Interviewer: What surface does this minibinder cover?

Designer: A mostly helical face of non-specific lipid transfer protein GPI-anchored 22, from Arabidopsis thaliana. The binder's first and third helices lie across a hydrophobic patch with charged edges.

Interviewer: The target sequence is: ELSQDIKGCQDAMSDLYSCLPFVTNKAKAPDSTCCSTLKVKIDKGQTRKCLCTLVKDRDDPGLGFKVDANRAMSLPSACHVPANISQCPDLLHLLPDSPASQIFKQFTESSSQTVGHKAVSTS

The starting binder is: NKEVNQTLFNGLVKVLRELERAKAAGSAAGLRQVVADFNEELERELRALVRRGIASARDADAHLARGRKTAQAFLDITLDELAAMQ

This is the structural model for those sequences.
Amino acid sequence: ELSQDIKGCQDAMSDLYSCLPFVTNKAKAPDSTCCSTLKVKIDKGQTRKCLCTLVKDRDDPGLGFKVDANRAMSLPSACHVPANISQCPDLLHLLPDSPASQIFKQFTESSSQTVGHKAVSTS
Amino acid sequence: NKEVNQTLFNGLVKVLRELERAKAAGSAAGLRQVVADFNEELERELRALVRRGIASARDADAHLARGRKTAQAFLDITLDELAAMQ
């Protein structure tokens, strides 16, 4: 039995079916079809929100497959698609101290470990 | 095509679920049967979309090939996982 949030994401998830091997840890990288589709769809409809929802509800028994949270949150960067993963708590209307927000905090801290200067300056 | 994508996604999710069950049962033959059944069902479902005028034959053929390749990749990895458990 799927959560109501996931039920609203069937279209977005279906559009990105080619991303399943990556986000389920059955491939090391997303394939070109996955990345091409993501680039087109990430800013349309509910796709960005639904990526966040999939991570939040990844342990829902009604989902039917196991999502790797790291892979799902890394998908835009793995495809070189600009997407703001820090938006997930706001997009999902999560309380800052909730367990669901903690999931996204982990990814924000990991993804931004290099936001300081890498000394790779463009001079 | 939305209907084709939904067909592929639903079928692939079912494959993932059934492969985990067959792996837990220790059955390499079961793993292979899951993918064989998926290949047959996917073809039936995509051809039905073509008959209903929802998908072109070209689009159905492309997605059938992609779905079969994806399911085979799931099978290959799951067979490796089963072997590692023994």

How are variants compared?

Designer: Each step alters the template, the best design so far. All structures and outcomes are model predictions, and experiments might show different effects on binding.

Interviewer: Take binder phenylalanine 9 to histidine. In helix 1, the ring rests against target Met13, Ser14, Tyr17, Leu20 and Phe65.

Designer: That scores below the start. The binder shifts, and His9 touches target Leu2, Leu63 and Phe65, hydrogen bonding to Tyr17 and the Leu63 backbone. This largely greasy patch probably prefers a nonpolar ring.

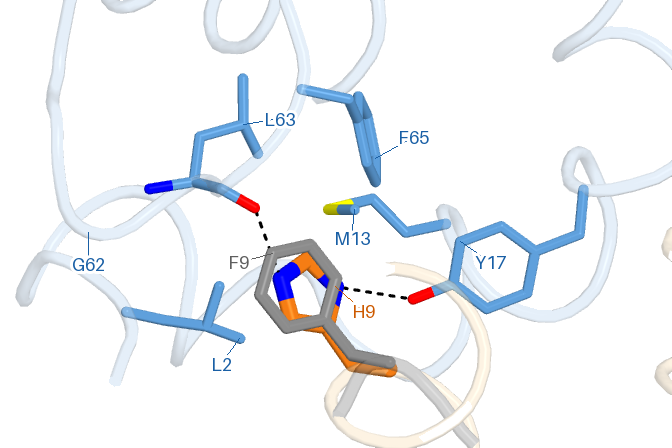
Phenylalanine 9 (gray) to histidine (orange), with the old binder laid onto the new pose and target residues including Met13, Tyr17, Leu63 and Phe65 in blue. The close-ups each come from a single predicted structure, whose polar contacts are dashed; the text counts only contacts that most of the models share.

Interviewer: What about lysine 2 to tyrosine with arginine 66 to leucine? Lys2 forms a salt bridge with target Asp11, while Arg66, in helix 3, touches target Thr33 and hydrogen bonds to Tyr17.

Designer: The pair scores far below the start. No reliable pose emerges, so lost polar contacts are only a possible cause.

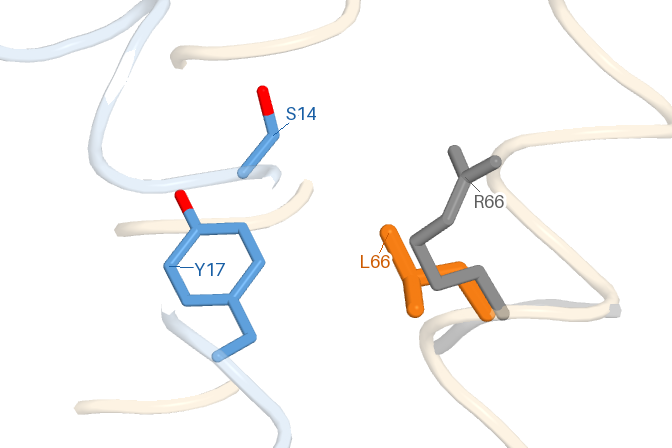
Arginine 66 to leucine, with the old binder overlaid on the new pose, and target Ser14 and Tyr17.

Interviewer: And glutamine 6 to lysine? The glutamine only grazes target Asp11 and Ser14.

Designer: It scores above the start and becomes the template. Lys6 forms a salt bridge with target Asp11, which seems to outweigh the loss of the hydrogen bond from binder Arg66 to target Tyr17.

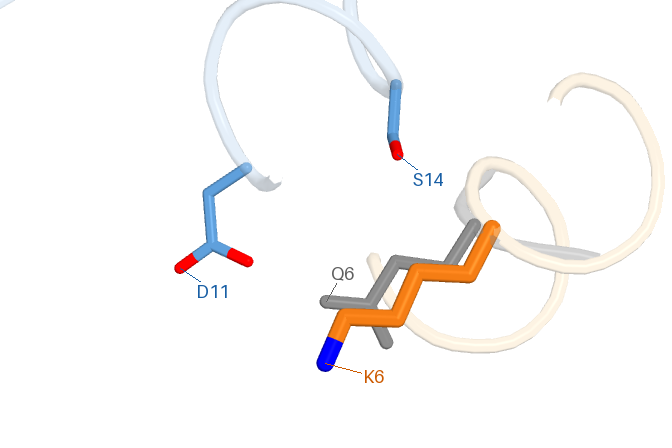
Glutamine 6 to lysine, beside target Asp11 and Ser14.

Interviewer: Next, asparagine 5 to lysine with leucine 12 to tryptophan. Asn5 touches target Ser14 and hydrogen bonds to Asp15; Leu12 lies against target Tyr17 and Leu20.

Designer: This step scores far below the template. Trp12 keeps both neighbours, but Lys5 moves to target Tyr17, and binder Lys2 loses its salt bridge. Extra bulk may unsettle helix 1, though neither substitution is isolated.

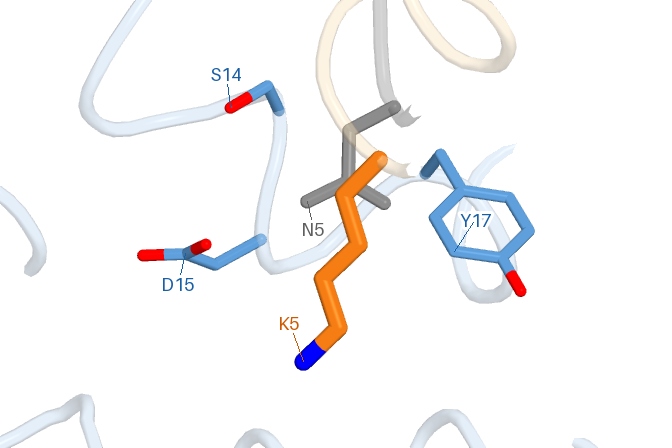
Asparagine 5 to lysine, with target Ser14, Asp15 and Tyr17.

Interviewer: Suppose asparagine 5 to alanine comes with arginine 66 to glutamine. They currently touch target Ser14 and Asp15, and Tyr17 and Thr33, respectively.

Designer: Together they score below the template. Gln66 adds hydrogen bonds to target Asp31 and Thr33, but Ala5 reaches only Ser14. Losing target Asp15 may cost more than those bonds return.

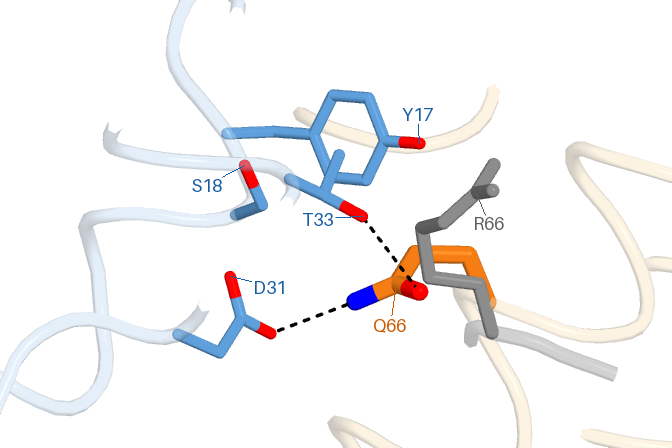
Arginine 66 to glutamine, with target Tyr17, Ser18, Asp31 and Thr33.

Interviewer: How about asparagine 5 to valine, lysine 6 to arginine and alanine 73 to glutamine? The first two engage target Asp15 and Asp11; Ala73, in helix 3, has no steady partner.

Designer: That probably scores below the template, which stays. Val5 touches only target Ser14, Arg6 keeps the salt bridge, and Gln73 meets target Pro21. Binder Arg66 trades its packing for a hydrogen bond to target Tyr17. No single cause stands out.

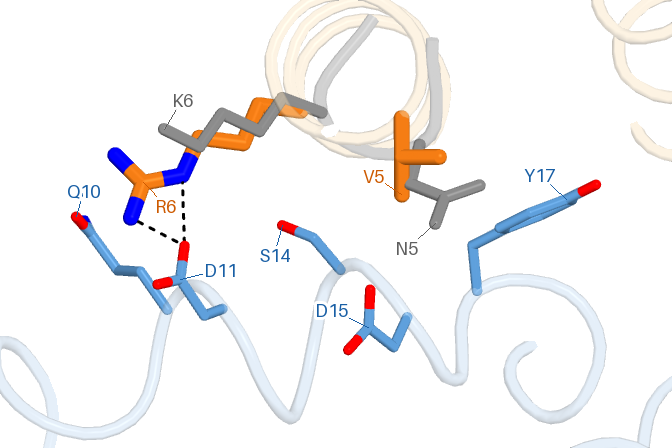
Asparagine 5 to valine and lysine 6 to arginine, near target Asp11, Ser14 and Asp15.

Interviewer: Consider glutamate 45 to arginine with phenylalanine 74 to leucine. Glu45, in helix 2, makes no lasting target contact; Phe74, in helix 3, covers target Leu20, Pro21 and Lys26.

Designer: This scores above the template, and both carry forward. Leu74 retains target Pro21 and Lys26, binder His63 gains a hydrogen bond to target Tyr17, and Arg45 stays off the interface. The smaller leucine may let helix 3 settle, but Arg45 could also contribute.

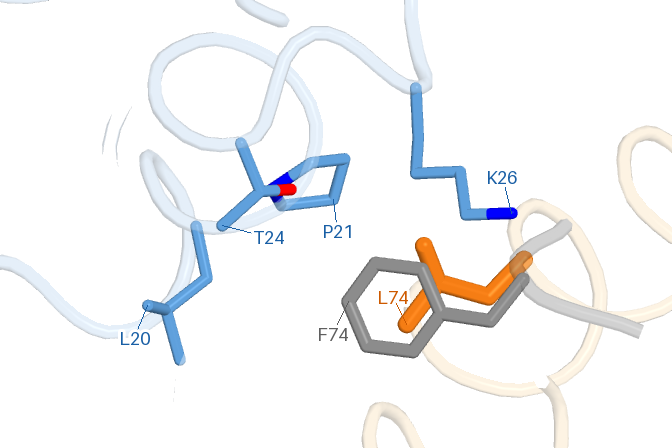
Phenylalanine 74 to leucine, with target Leu20, Pro21, Thr24 and Lys26.

Interviewer: What happens with arginine 17 to threonine? This helix 1 arginine leans on target Gly64 and hydrogen bonds to its backbone.

Designer: Threonine scores below the template. It keeps the bond but loses the packing, suggesting that a long side chain covers this loop better.

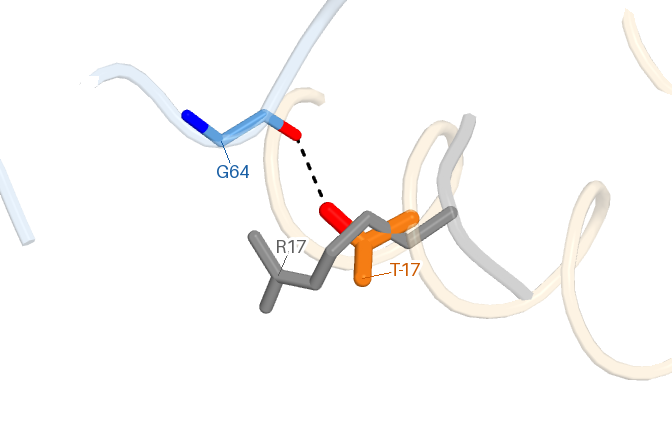
Arginine 17 to threonine, beside target Gly64.

Interviewer: And leucine 12 to tyrosine with threonine 70 to histidine? They touch target Tyr17 and Pro21, respectively.

Designer: The combination scores far below the template. Tyr12 hydrogen bonds to target Thr24 and His70 to target Asp31, yet binder Phe9 loses target Phe65. The larger rings may disturb the central packing.

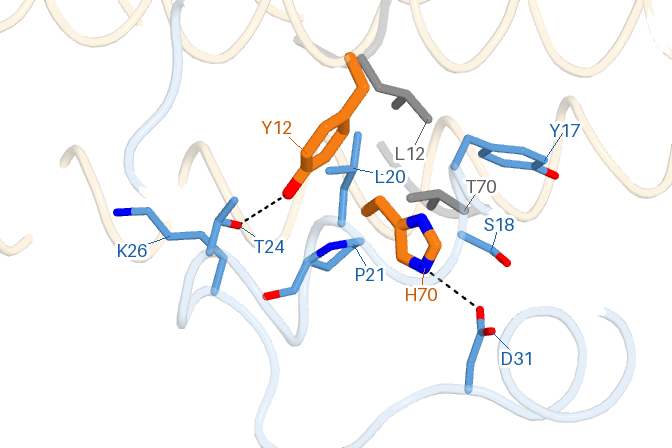
Leucine 12 to tyrosine and threonine 70 to histidine, around target Tyr17, Pro21, Thr24 and Asp31.

Interviewer: How does asparagine 5 to arginine fare alone, given the asparagine's hydrogen bond to target Asp15?

Designer: It scores far below the template. Arg5 makes a salt bridge with target Asp15 but also approaches target Lys41. Repulsion or sheer length may outweigh the new pairing.

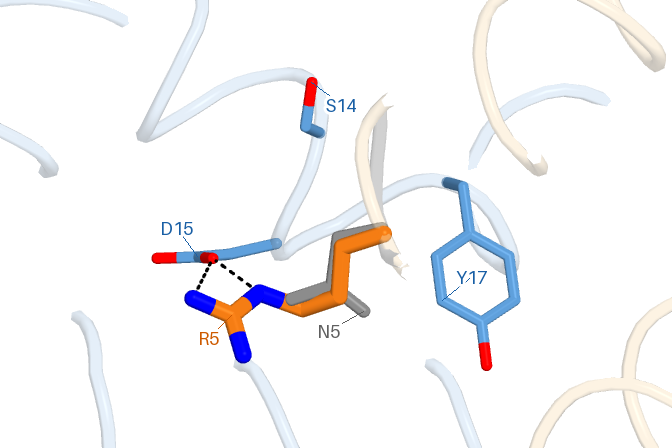
Asparagine 5 to arginine, with target Ser14, Asp15 and Tyr17.

Interviewer: Take leucine 8 to tryptophan, arginine 66 to methionine and glutamate 81 to lysine. Leu8 rests on target Tyr17, which Arg66 now just brushes, and Glu81 pairs with target Lys26.

Designer: These score far below the template, with no trustworthy pose. Putting lysine opposite lysine is a plausible problem, but the three effects cannot be separated.

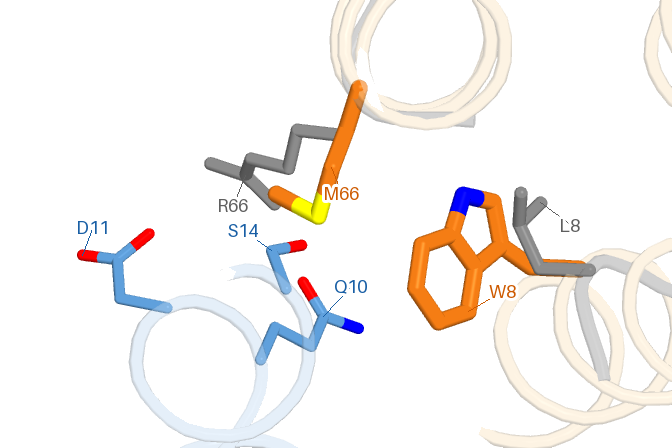
Arginine 66 to methionine and leucine 8 to tryptophan, with the old binder overlaid on the new pose, and target Gln10, Asp11 and Ser14.

Interviewer: What of alanine 25 to arginine in helix 1, with arginine 58 to alanine in helix 3? Neither steadily touches the target.

Designer: They score about level with the template and are not kept. Both new residues also lack steady contacts, which likely explains it.

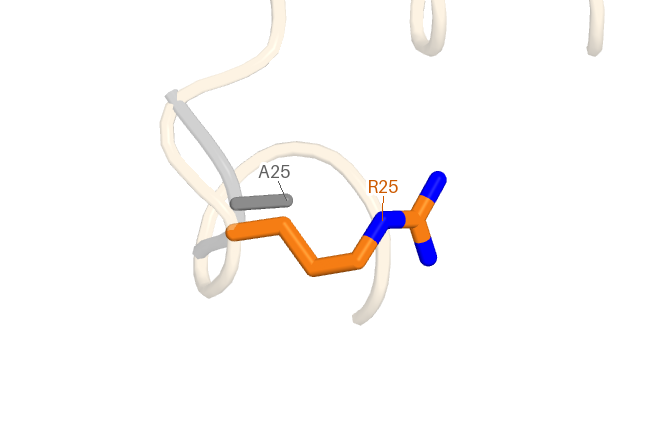
Alanine 25 to arginine, with no target residue near enough to draw.

Interviewer: Now combine asparagine 5 to valine, lysine 6 to arginine and arginine 66 to glutamine. Asn5 holds target Ser14 and Asp15, while Lys6 now only skims target Ser14, and Arg66 target Tyr17 and Thr33.

Designer: The trio scores slightly above the template and replaces it. Val5 fits against target Ser14, Asp15 and Tyr17. Arg6 pairs with target Asp11 and hydrogen bonds to Gln10 and Ser14, while Gln66 bonds to target Asp31 and Thr33. Each also appears in a combination that is not kept, so their value seems to depend on context.

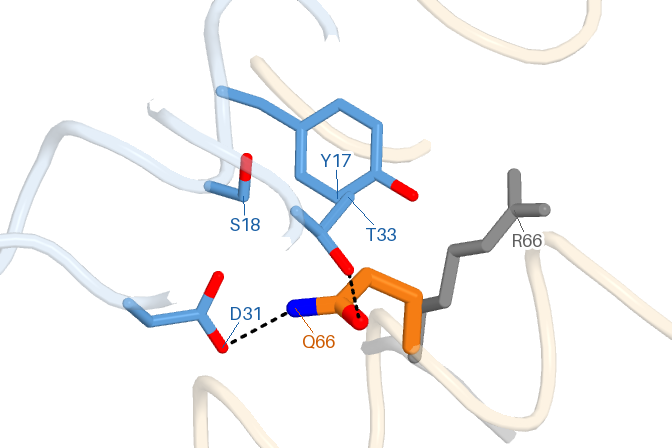
Arginine 66 to glutamine, among target Tyr17, Ser18, Asp31 and Thr33.

Interviewer: Then glycine 67 to leucine with isoleucine 77 to tryptophan, both in helix 3? Gly67 hardly reaches target Tyr17; Ile77 lies on target Lys26 and Ala27.

Designer: That step scores far below the template. Leu67 meets target Tyr17, and Trp77 adds target Lys28 and a hydrogen bond to the Asn25 backbone. These contacts don't explain the drop, though crowding might.

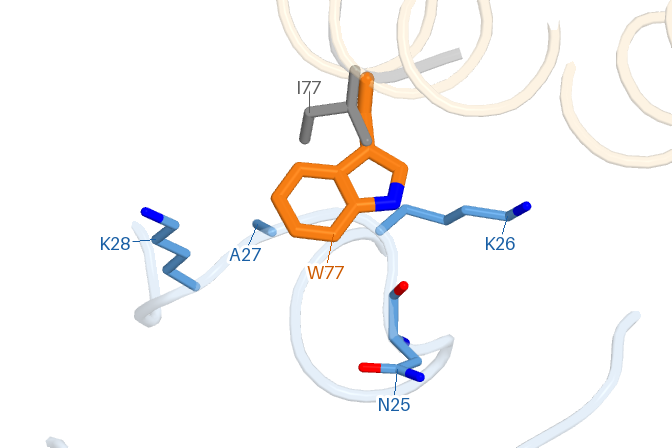
Isoleucine 77 to tryptophan, along target Asn25, Lys26, Ala27 and Lys28.

Interviewer: And glutamine 66 to leucine alone? The glutamine touches target Tyr17 and Ser18 and hydrogen bonds to Asp31 and Thr33.

Designer: Leucine scores far below the template. It touches only target Thr33, and its side chain cannot hydrogen bond, which suggests the amide matters at this polar edge.

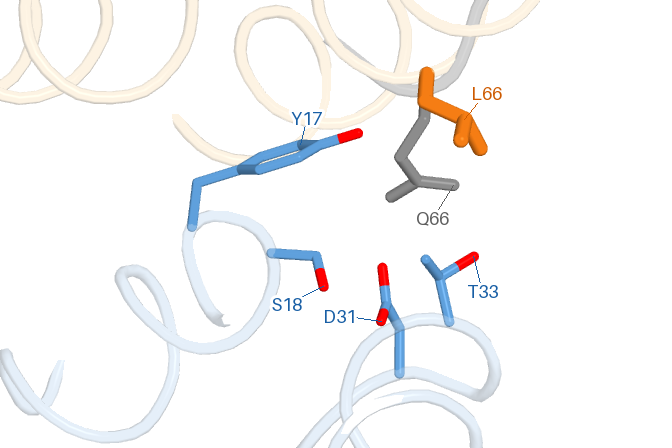
Glutamine 66 to leucine, with target Tyr17, Ser18, Asp31 and Thr33.

Interviewer: What about valine 5 to lysine with alanine 57 to glutamate? Val5 contacts target Ser14, Asp15 and Tyr17; Ala57, in helix 3, has no regular partner.

Designer: The result scores below the template. Lys5 pairs with target Asp15 but loses Tyr17, and Glu57 stays clear. Position 5 again appears ill suited to long, positive side chains, although Glu57 may share responsibility.

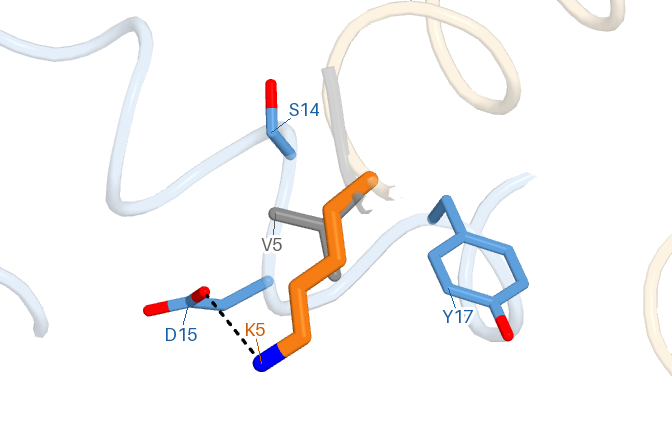
Valine 5 to lysine, near target Ser14, Asp15 and Tyr17.

Interviewer: Consider glutamate 20 to tryptophan, histidine 63 to valine and glycine 67 to phenylalanine. Glu20 forms a salt bridge with target Lys26; His63 hydrogen bonds to target Tyr17, which Gly67 grazes.

Designer: This variant scores far below the template, and its placement is uncertain. Removing two polar contacts while adding two large rings could be responsible.

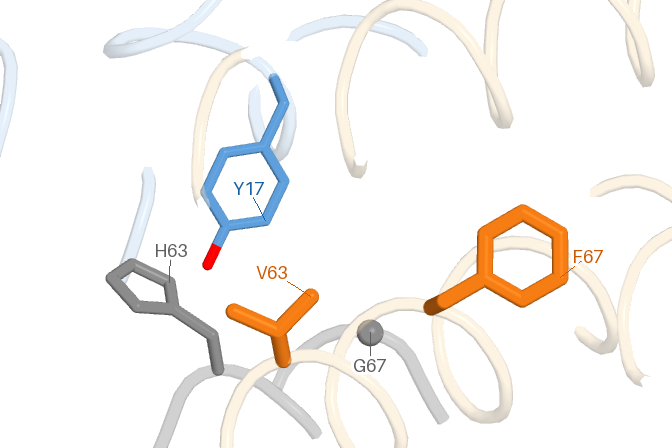
Histidine 63 to valine and glycine 67 to phenylalanine, beside target Tyr17.

Interviewer: How about isoleucine 77 to glycine, where the isoleucine rests on target Lys26 and Ala27?

Designer: Scoring slightly above the template, it is carried forward. Gly77 scarcely reaches target Lys26, but binder Ala73 now meets target Pro21, and binder Leu16 meets target Thr24. Less bulk may allow a closer fit, despite glycine's usual cost to a helix.

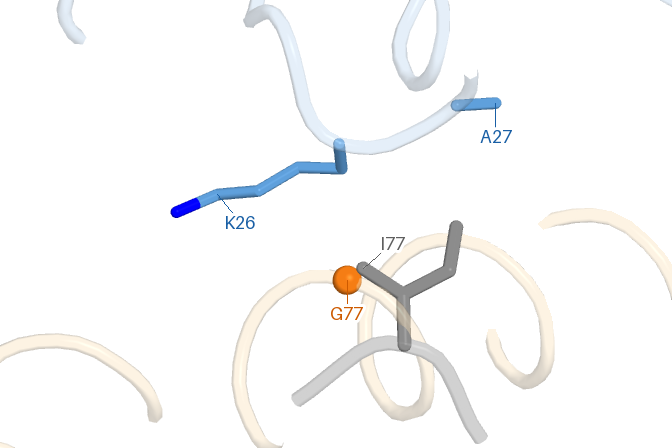
Isoleucine 77 to glycine, with target Lys26 and Ala27.

Interviewer: And leucine 8 to valine, where the leucine lies against target Tyr17?

Designer: The two score about the same, so leucine stays. Valine still reaches that ring, which apparently suffices.

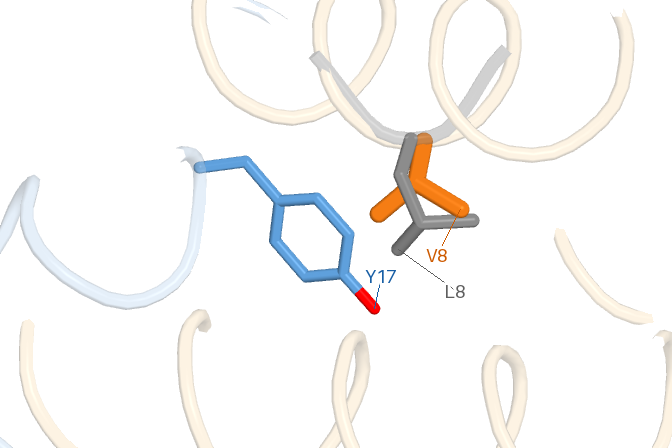
Leucine 8 to valine, beside target Tyr17.

Interviewer: Which design is best overall?

Designer: The one carrying Val5, Arg6, Arg45, Gln66, Leu74 and Gly77. It scores far above the start, with a confidently predicted interface.

Its sequence is: NKEVVRTLFNGLVKVLRELERAKAAGSAAGLRQVVADFNEELERRLRALVRRGIASARDADAHLAQGRKTAQALLDGTLDELAAMQ

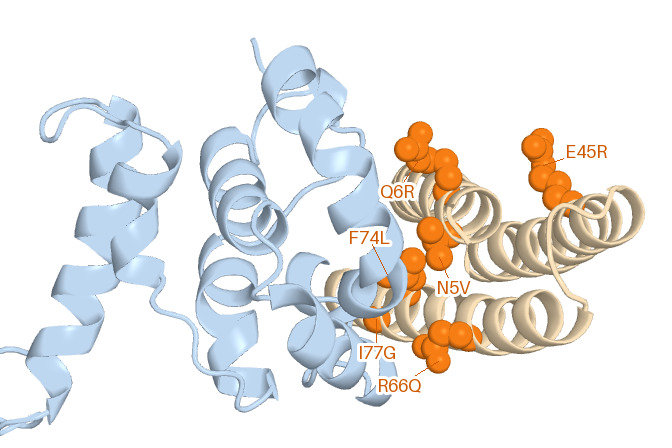
The final complex, with the target pale blue, the binder pale orange and side chains that differ from the start as orange spheres.

Interviewer: So what does this target want from a binder?

Designer: The predictions favor a nonpolar centre on helix 1: Phe9, flanked by Leu12, Val13, Leu16 and leucine or valine at 8, covering target Tyr17, Leu20 and Phe65. Around it they favor matched polar groups. Binder Lys2 and Arg6 face target Asp11, Gln66 bonds to target Asp31 and Thr33, and Arg17 covers target Gly64. Binder His63 meets target Tyr17, and Glu20 and Glu81 pair with target Lys26, though none of those three is varied alone.

They also lean toward modest size: valine at 5 alongside Arg6 and Gln66, leucine at 74 and glycine at 77. They disfavor histidine at 9, leucine at 66, long positive side chains at 5, and combinations that push larger rings into the interface, even when these add contacts.